Q: What surface does the binder cover on this target, a rubrerythrin diiron-binding domain-containing protein from Bacteria division WOR-3?
Target: MAELRSISDLLEVAIRVERCLLDFYKKMRDQIEHSYGRDQFDSLASEEQTHVVMLRRFLDGIGEDEDGFRLKRGQVKSQNGLVSHAMRVFSRAEEMTRTDDALEALSIGMELEMESIFYFTELHDMFQGEQQDLIAHILKNEKSHLLRLIAMTKKTEF
Starting binder, 63 residues: SKRRQKRILLRLLKKFLKELKGYVTKEEMREMLSAFADDDDDDDPGLTEEEIEEIVEEILRNQ

Predicted complex (target, then binder):
Amino acid sequence: MAELRSISDLLEVAIRVERCLLDFYKKMRDQIEHSYGRDQFDSLASEEQTHVVMLRRFLDGIGEDEDGFRLKRGQVKSQNGLVSHAMRVFSRAEEMTRTDDALEALSIGMELEMESIFYFTELHDMFQGEQQDLIAHILKNEKSHLLRLIAMTKKTEF
Amino acid sequence: SKRRQKRILLRLLKKFLKELKGYVTKEEMREMLSAFADDDDDDDPGLTEEEIEEIVEEILRNQ
Repeated sequence: MAELRSISDLLEVAIRVERCLLDFYKKMRDQIEHSYGRDQFDSLASEEQTHVVMLRRFLDGIGEDEDGFRLKRGQVKSQNGLVSHAMRVFSRAEEMTRTDDALEALSIGMELEMESIFYFTELHDMFQGEQQDLIAHILKNEKSHLLRLIAMTKKTEF
Repeated sequence: SKRRQKRILLRLLKKFLKELKGYVTKEEMREMLSAFADDDDDDDPGLTEEEIEEIVEEILRNQ
């Protein structure tokens, strides 16, 4: 709890969050019979893959001095909350092994996206400048994913 | 049923928007509720603009 985490640790967790979303969307794509639903989940998976690449490049670009930056005490509590949101993503994604109910799948996707929004919002506040802008871009995209999942509940088939 | 599932999802969305206040804008809350409220048939009227605003204000009031 009181142990401070480095920025690279938080980015590694962010990458894992995105990979959980990626793997979830790929599973849904593979299970959905209708082309509309398959295309939507394939598009979502492709966007999560892009986020993995972006975050990997960001992580690879962190210098050792930057990685040693210590968080303030208040940021330590926020960091622990971050880990909690990430763990809920990991746990919820593992629960989904299969479903034959499309609305249940959308419900789980919405939950995963909401937890990712929590994670990236808190992560965003730890950076400034162009690094912060990169996280904001990912965050905006995750919010758009939530909107797309909500809109998909309006369809009668997918 | 699809309508029962949608009511469950609306409850979840409200819960998450309460947790997300300060993390999403008021306009983003409206967009999410509006996207959810629409239905492709006439059996479920969805949420009116007034109902959406009431939900948003309720969420913000509980700070």

A: A largely hydrophobic helical patch, including target Met114, Phe118, Leu147 and Ile150, bordered by charged residues. The binder covers it with its first two helices and nearby loops. All structures and binding outcomes here are computed, not measured.

Q: Does Leu13Tyr/Asp38Tyr leave the binder better or worse than the starting design, our reference?

A: Worse, by prediction. Leu13 touches target Ile150, and Asp38 forms a salt bridge with target Lys154. Tyrosines add bulk and remove that charge, but the mutant cannot be placed reliably.

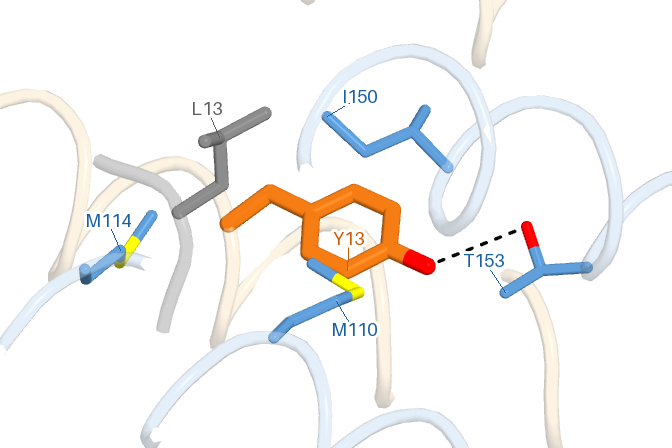
Leu13Tyr near Met110, Met114, Ile150 and Thr153, with the old side chain gray, the new orange and target residues blue. The close-ups each come from a single predicted structure, whose polar contacts are dashed; the description keeps to bonds found in a majority of the models.

Q: Assume Glu19Asp/Met32Ile is introduced. Is binding predicted to drop?

A: Yes. Glu19 lies against target Phe118, and Met32 against target Leu146, Leu147 and Ile150. The shorter replacements may not reach, though the mutant's pose is uncertain.

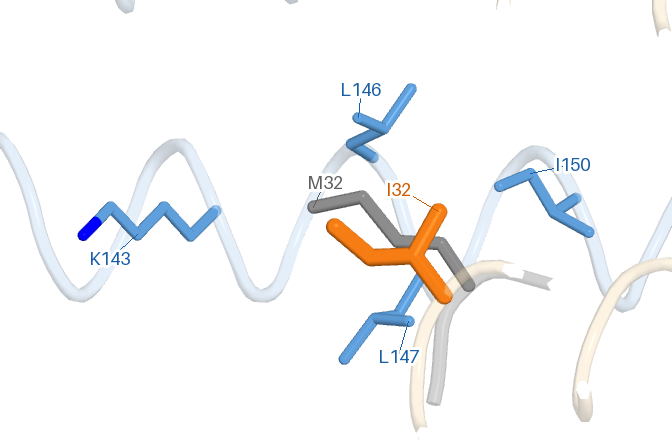
Met32Ile beside target Lys143, Leu146, Leu147 and Ile150.

Q: Does Met32Tyr improve recognition of the target?

A: Yes, predicted recognition improves, making this the reference. Tyr32, in helix 2, keeps methionine's hydrophobic partners and adds a hydrogen bond to the backbone of target Lys143. A ring tipped with a hydroxyl apparently satisfies both needs.

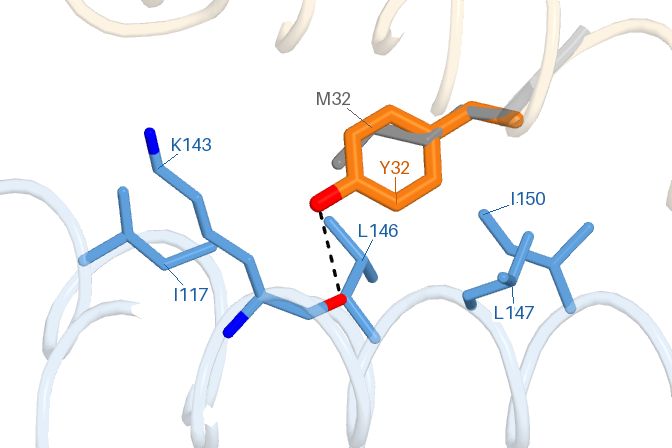
Met32Tyr among target Ile117, Lys143, Leu146, Leu147 and Ile150.

Q: Is the binder worse after Phe16Ala/Glu19Asp/Val24Ala?

A: Yes, far worse in the prediction, with no dependable pose. In the reference, Phe16 covers target Met110, Glu111 and Met114, Glu19 meets target Phe118, and Val24 touches target Lys143. Shrinking all three plausibly removes too much packing.

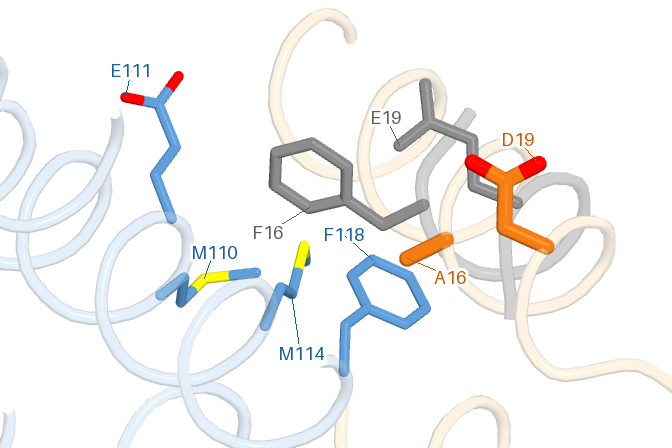
Phe16Ala and Glu19Asp with target Met110, Glu111, Met114 and Phe118.

Q: Can you tell me whether Phe16Ile/Glu19Arg improves or worsens binding?

A: It improves predicted binding and becomes the reference. In helix 1, Ile16 keeps target Met110 and Met114 but leaves Glu111. Arg19 lies along target Met114 and Phe118 and gains a salt bridge to Glu115, despite the target's positive Arg88 nearby. Either substitution could be responsible.

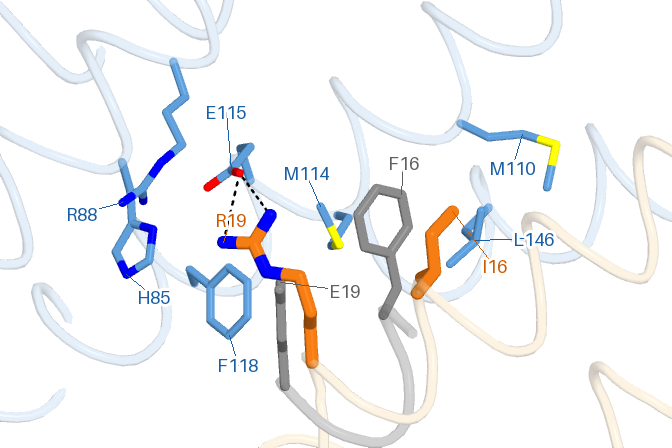
Phe16Ile and Glu19Arg near target Arg88, Met110, Met114, Glu115 and Phe118.

Q: Tell me how Leu20Val/Glu28Met compares with the reference.

A: Its predicted binding is much worse. Leu20 spans target Met114, Ile117 and Phe118, whereas the shorter valine reaches only Phe118. Met28 still touches target Lys143 but cannot form glutamate's salt bridge. Both losses may matter.

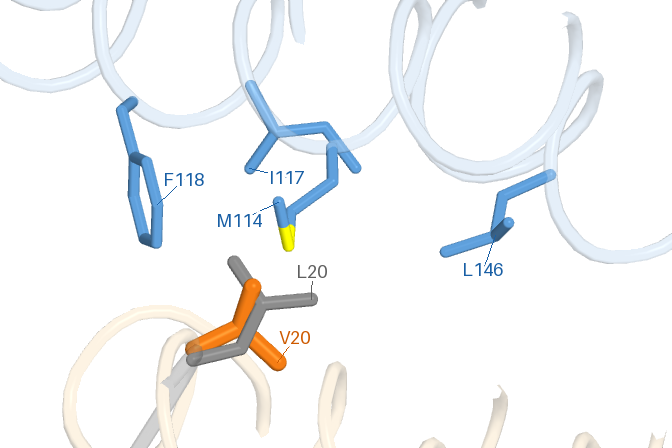
Leu20Val facing target Met114, Ile117, Phe118 and Leu146.

Q: Suppose Leu9Ala/Leu12Ile/Ala35Val goes in. Is binding expected to fall?

A: No, it is expected to rise, and this becomes the reference. Ala9 gives up target Leu103 and Leu106, keeping Thr153, while Ile12 loses target Glu111 and only grazes Ser107 and Met110. Val35 keeps target Ile150 and adds packing and a backbone hydrogen bond with Lys154. That gain may outweigh the losses, but it is not tested alone.

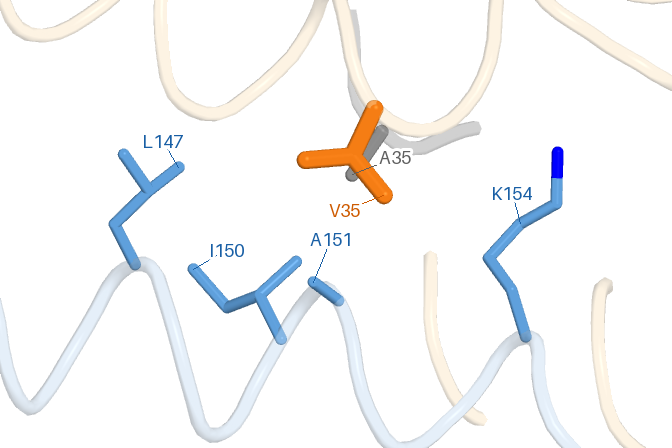
Ala35Val beside target Leu147, Ile150, Ala151 and Lys154.

Q: Does Ile8Leu/Tyr32Ile confer better recognition?

A: No, predicted recognition worsens sharply. Position 8 touches target Leu103 either way. Ile32 retains only target Leu147, losing Leu146, Ile150 and the hydrogen bond to Lys143, so it is the likelier cause.

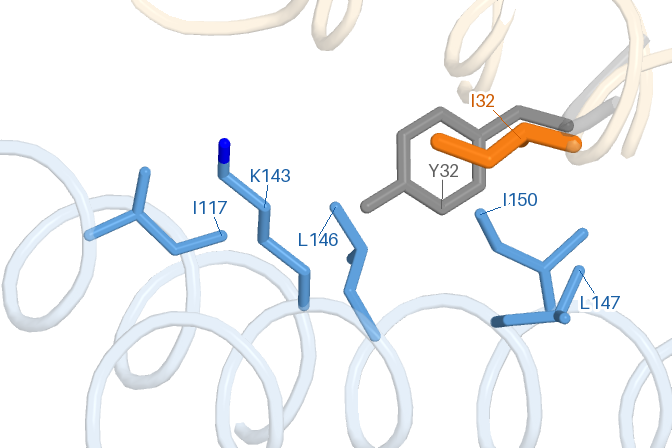
Tyr32Ile among target Ile117, Lys143, Leu146, Leu147 and Ile150.

Q: Is Glu54Ala a poorer binder than the reference?

A: No, it is predicted to bind about the same, and the reference stays. Neither side chain at this helix 3 position makes lasting contact with the target.

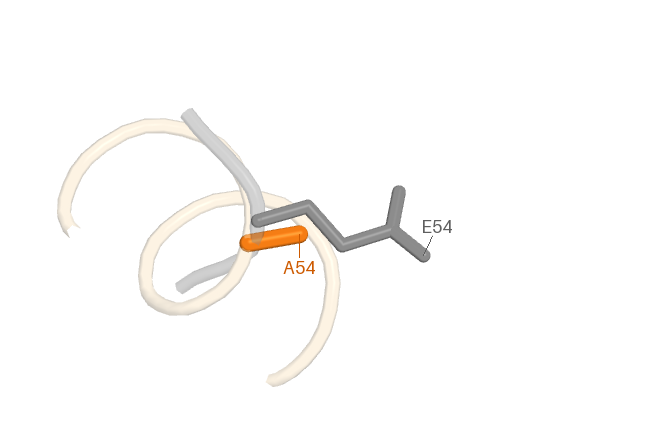
Glu54Ala, with no target residue close enough to draw.

Q: Does Leu13Phe/Phe36Leu help or hurt binding?

A: It hurts predicted binding greatly. Both positions still touch target Ile150, but binder Gln5 loses its hydrogen bond to target Thr153, and Val35 its packing against target Lys154. Exchanging the two shapes may shift how the helices sit.

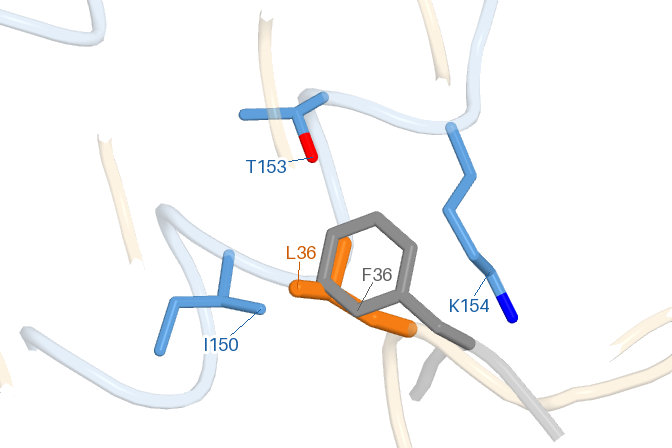
Phe36Leu near target Ile150, Thr153 and Lys154.

Q: Is Ile12Met/Ile16Phe/Tyr32Ile better or worse than the reference?

A: Far worse, as modelled. Met12 loses isoleucine's light contact, while Phe16 keeps target Met110 and Met114. Ile32 loses its hydrogen bond and only brushes target Leu147 and Ile150. Every mutant with isoleucine there fares worse, though each carries other substitutions.

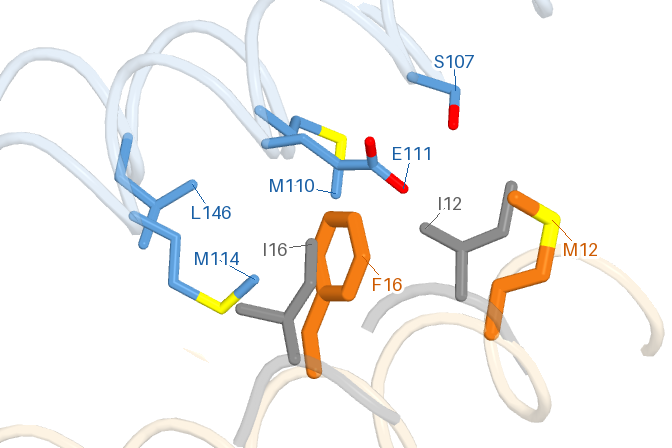
Ile16Phe and Ile12Met with target Ser107, Met110, Glu111 and Met114.

Q: Assume Lys6Arg/Arg19Asp/Val35Ala is introduced. Does predicted binding drop?

A: Yes, steeply. Arg6 brings its positive charge close to target Lys154, which Lys6 only grazes. Asp19 forfeits the salt bridge to target Glu115, and Ala35 keeps its backbone hydrogen bond but loses packing with target Ile150 and Lys154. All three may contribute.

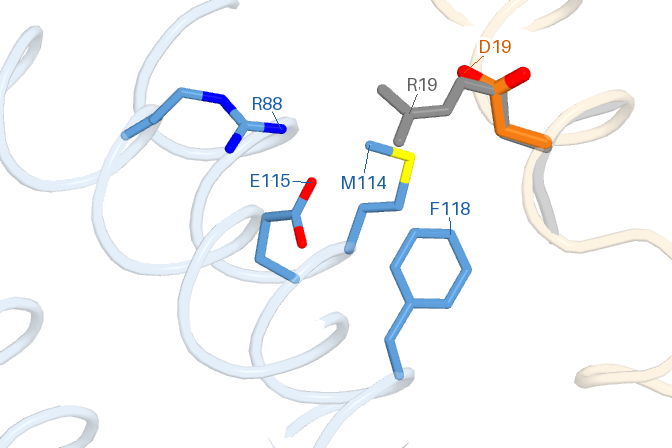
Arg19Asp near target Arg88, Met114, Glu115 and Phe118.

Q: Does Asp44Val improve recognition?

A: No, predicted recognition is essentially unaffected, so the reference stands. This loop position has no steady partner on the target, before or after.

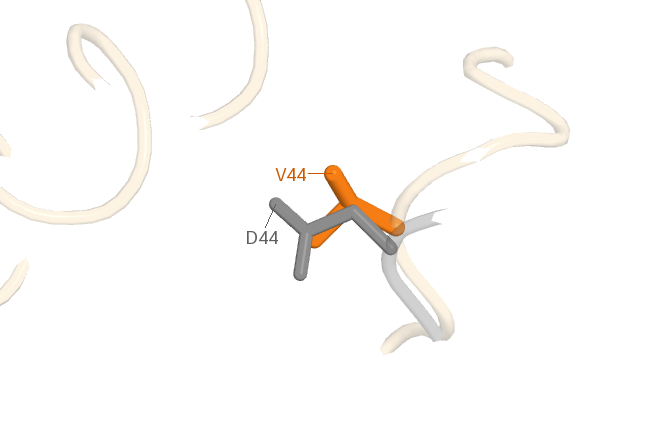
Asp44Val, with no target residue within drawing range.

Q: Does the binder do worse with Leu20Asn/Glu31Arg/Val35Met?

A: Yes, much worse by prediction, and its placement is unreliable. In the reference, Glu31 touches target Leu147, Val35 meets target Ile150 and Lys154, and Leu20 occupies a hydrophobic patch. Polar asparagine probably suits that patch poorly, but the effects cannot be separated.

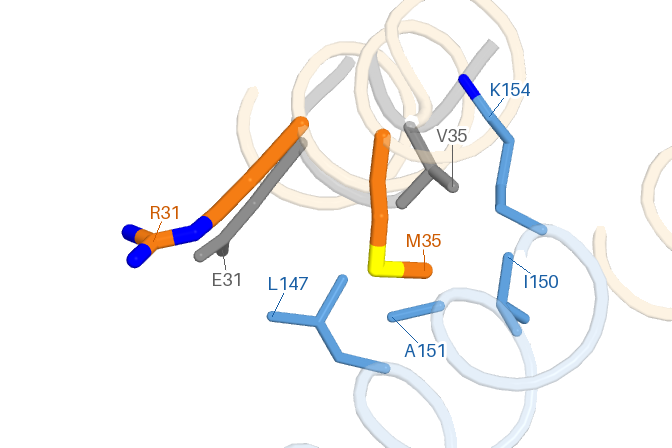
Val35Met and Glu31Arg laid onto the reference pose, near target Leu147, Ile150, Ala151 and Lys154.

Q: Can you tell me whether Lys2Glu/Ile12Ser improves or worsens binding?

A: It worsens predicted binding greatly. Position 2 still touches target Thr156, and position 12 still skims target Ser107 and Met110. Binder Ile8 loses target Leu103, but the contacts do not explain so large a drop.

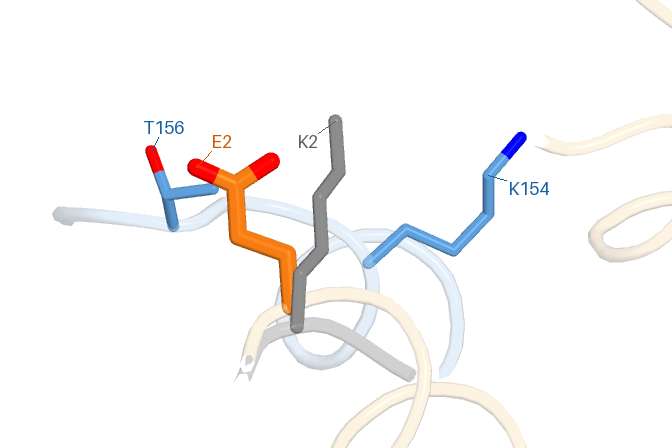
Lys2Glu beside target Lys154 and Thr156.

Q: Tell me whether Ala9Val/Tyr23Val leaves binding better or worse.

A: Neither; predicted binding is about equal, and the reference stays. Val9 adds target Met110. Val23 loses tyrosine's hydrogen bond to target Glu122 but keeps Phe118, Thr121 and the backbone bond to Lys143. New hydrogen bonds from binder Ser1 and Gln5 to the target's tail may compensate.

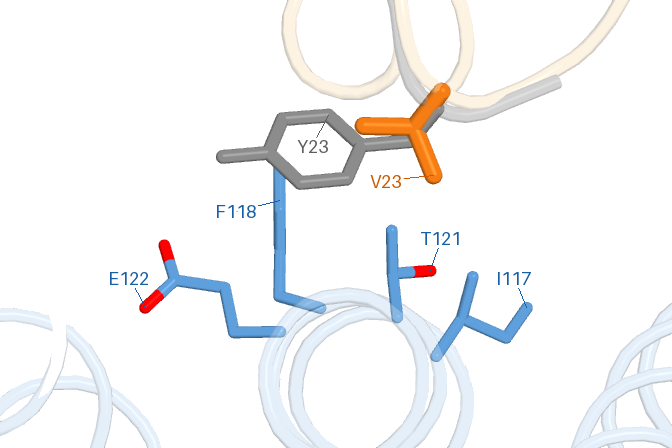
Tyr23Val near target Ile117, Phe118, Thr121 and Glu122.

Q: Which design is best overall?

A: The one carrying Leu9Ala/Leu12Ile/Phe16Ile/Glu19Arg/Met32Tyr/Ala35Val. It is predicted to bind far better than the start, with a confidently modelled interface.
Its sequence: SKRRQKRIALRILKKILKRLKGYVTKEEMREYLSVFADDDDDDDPGLTEEEIEEIVEEILRNQ

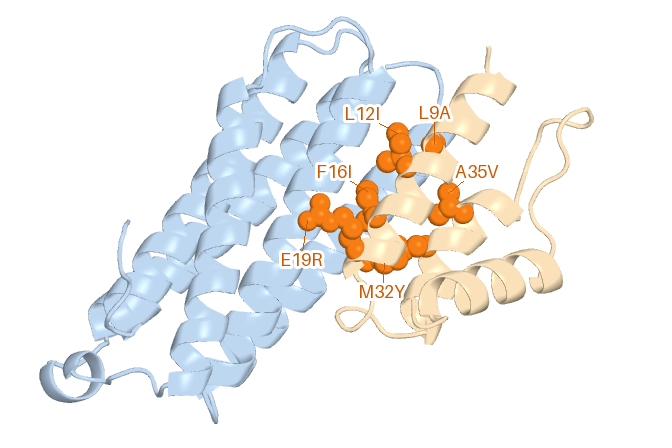
The final complex, with target pale blue, binder pale orange and changed side chains as orange spheres.

Q: What does this target want from a binder?

A: The predictions favor hydrophobic packing edged with polar contacts. Binder Ile16 and Leu20 cover the patch around target Met114, while Leu13, Val35 and Phe36 gather around target Ile150. Position 32 does best with tyrosine, which both packs and hydrogen bonds, and is the only gain traced to a single substitution. At the edges, the favored design pairs Arg19 with target Glu115 and Glu28 with target Lys143. Position 23 appears to tolerate valine, at least alongside Val9, and positions 44 and 54 seem to matter little.

The predictions disfavor isoleucine at 32, aspartate at 19, smaller or polar residues at 20, and aromatics at 13, although each of these appears only alongside other substitutions.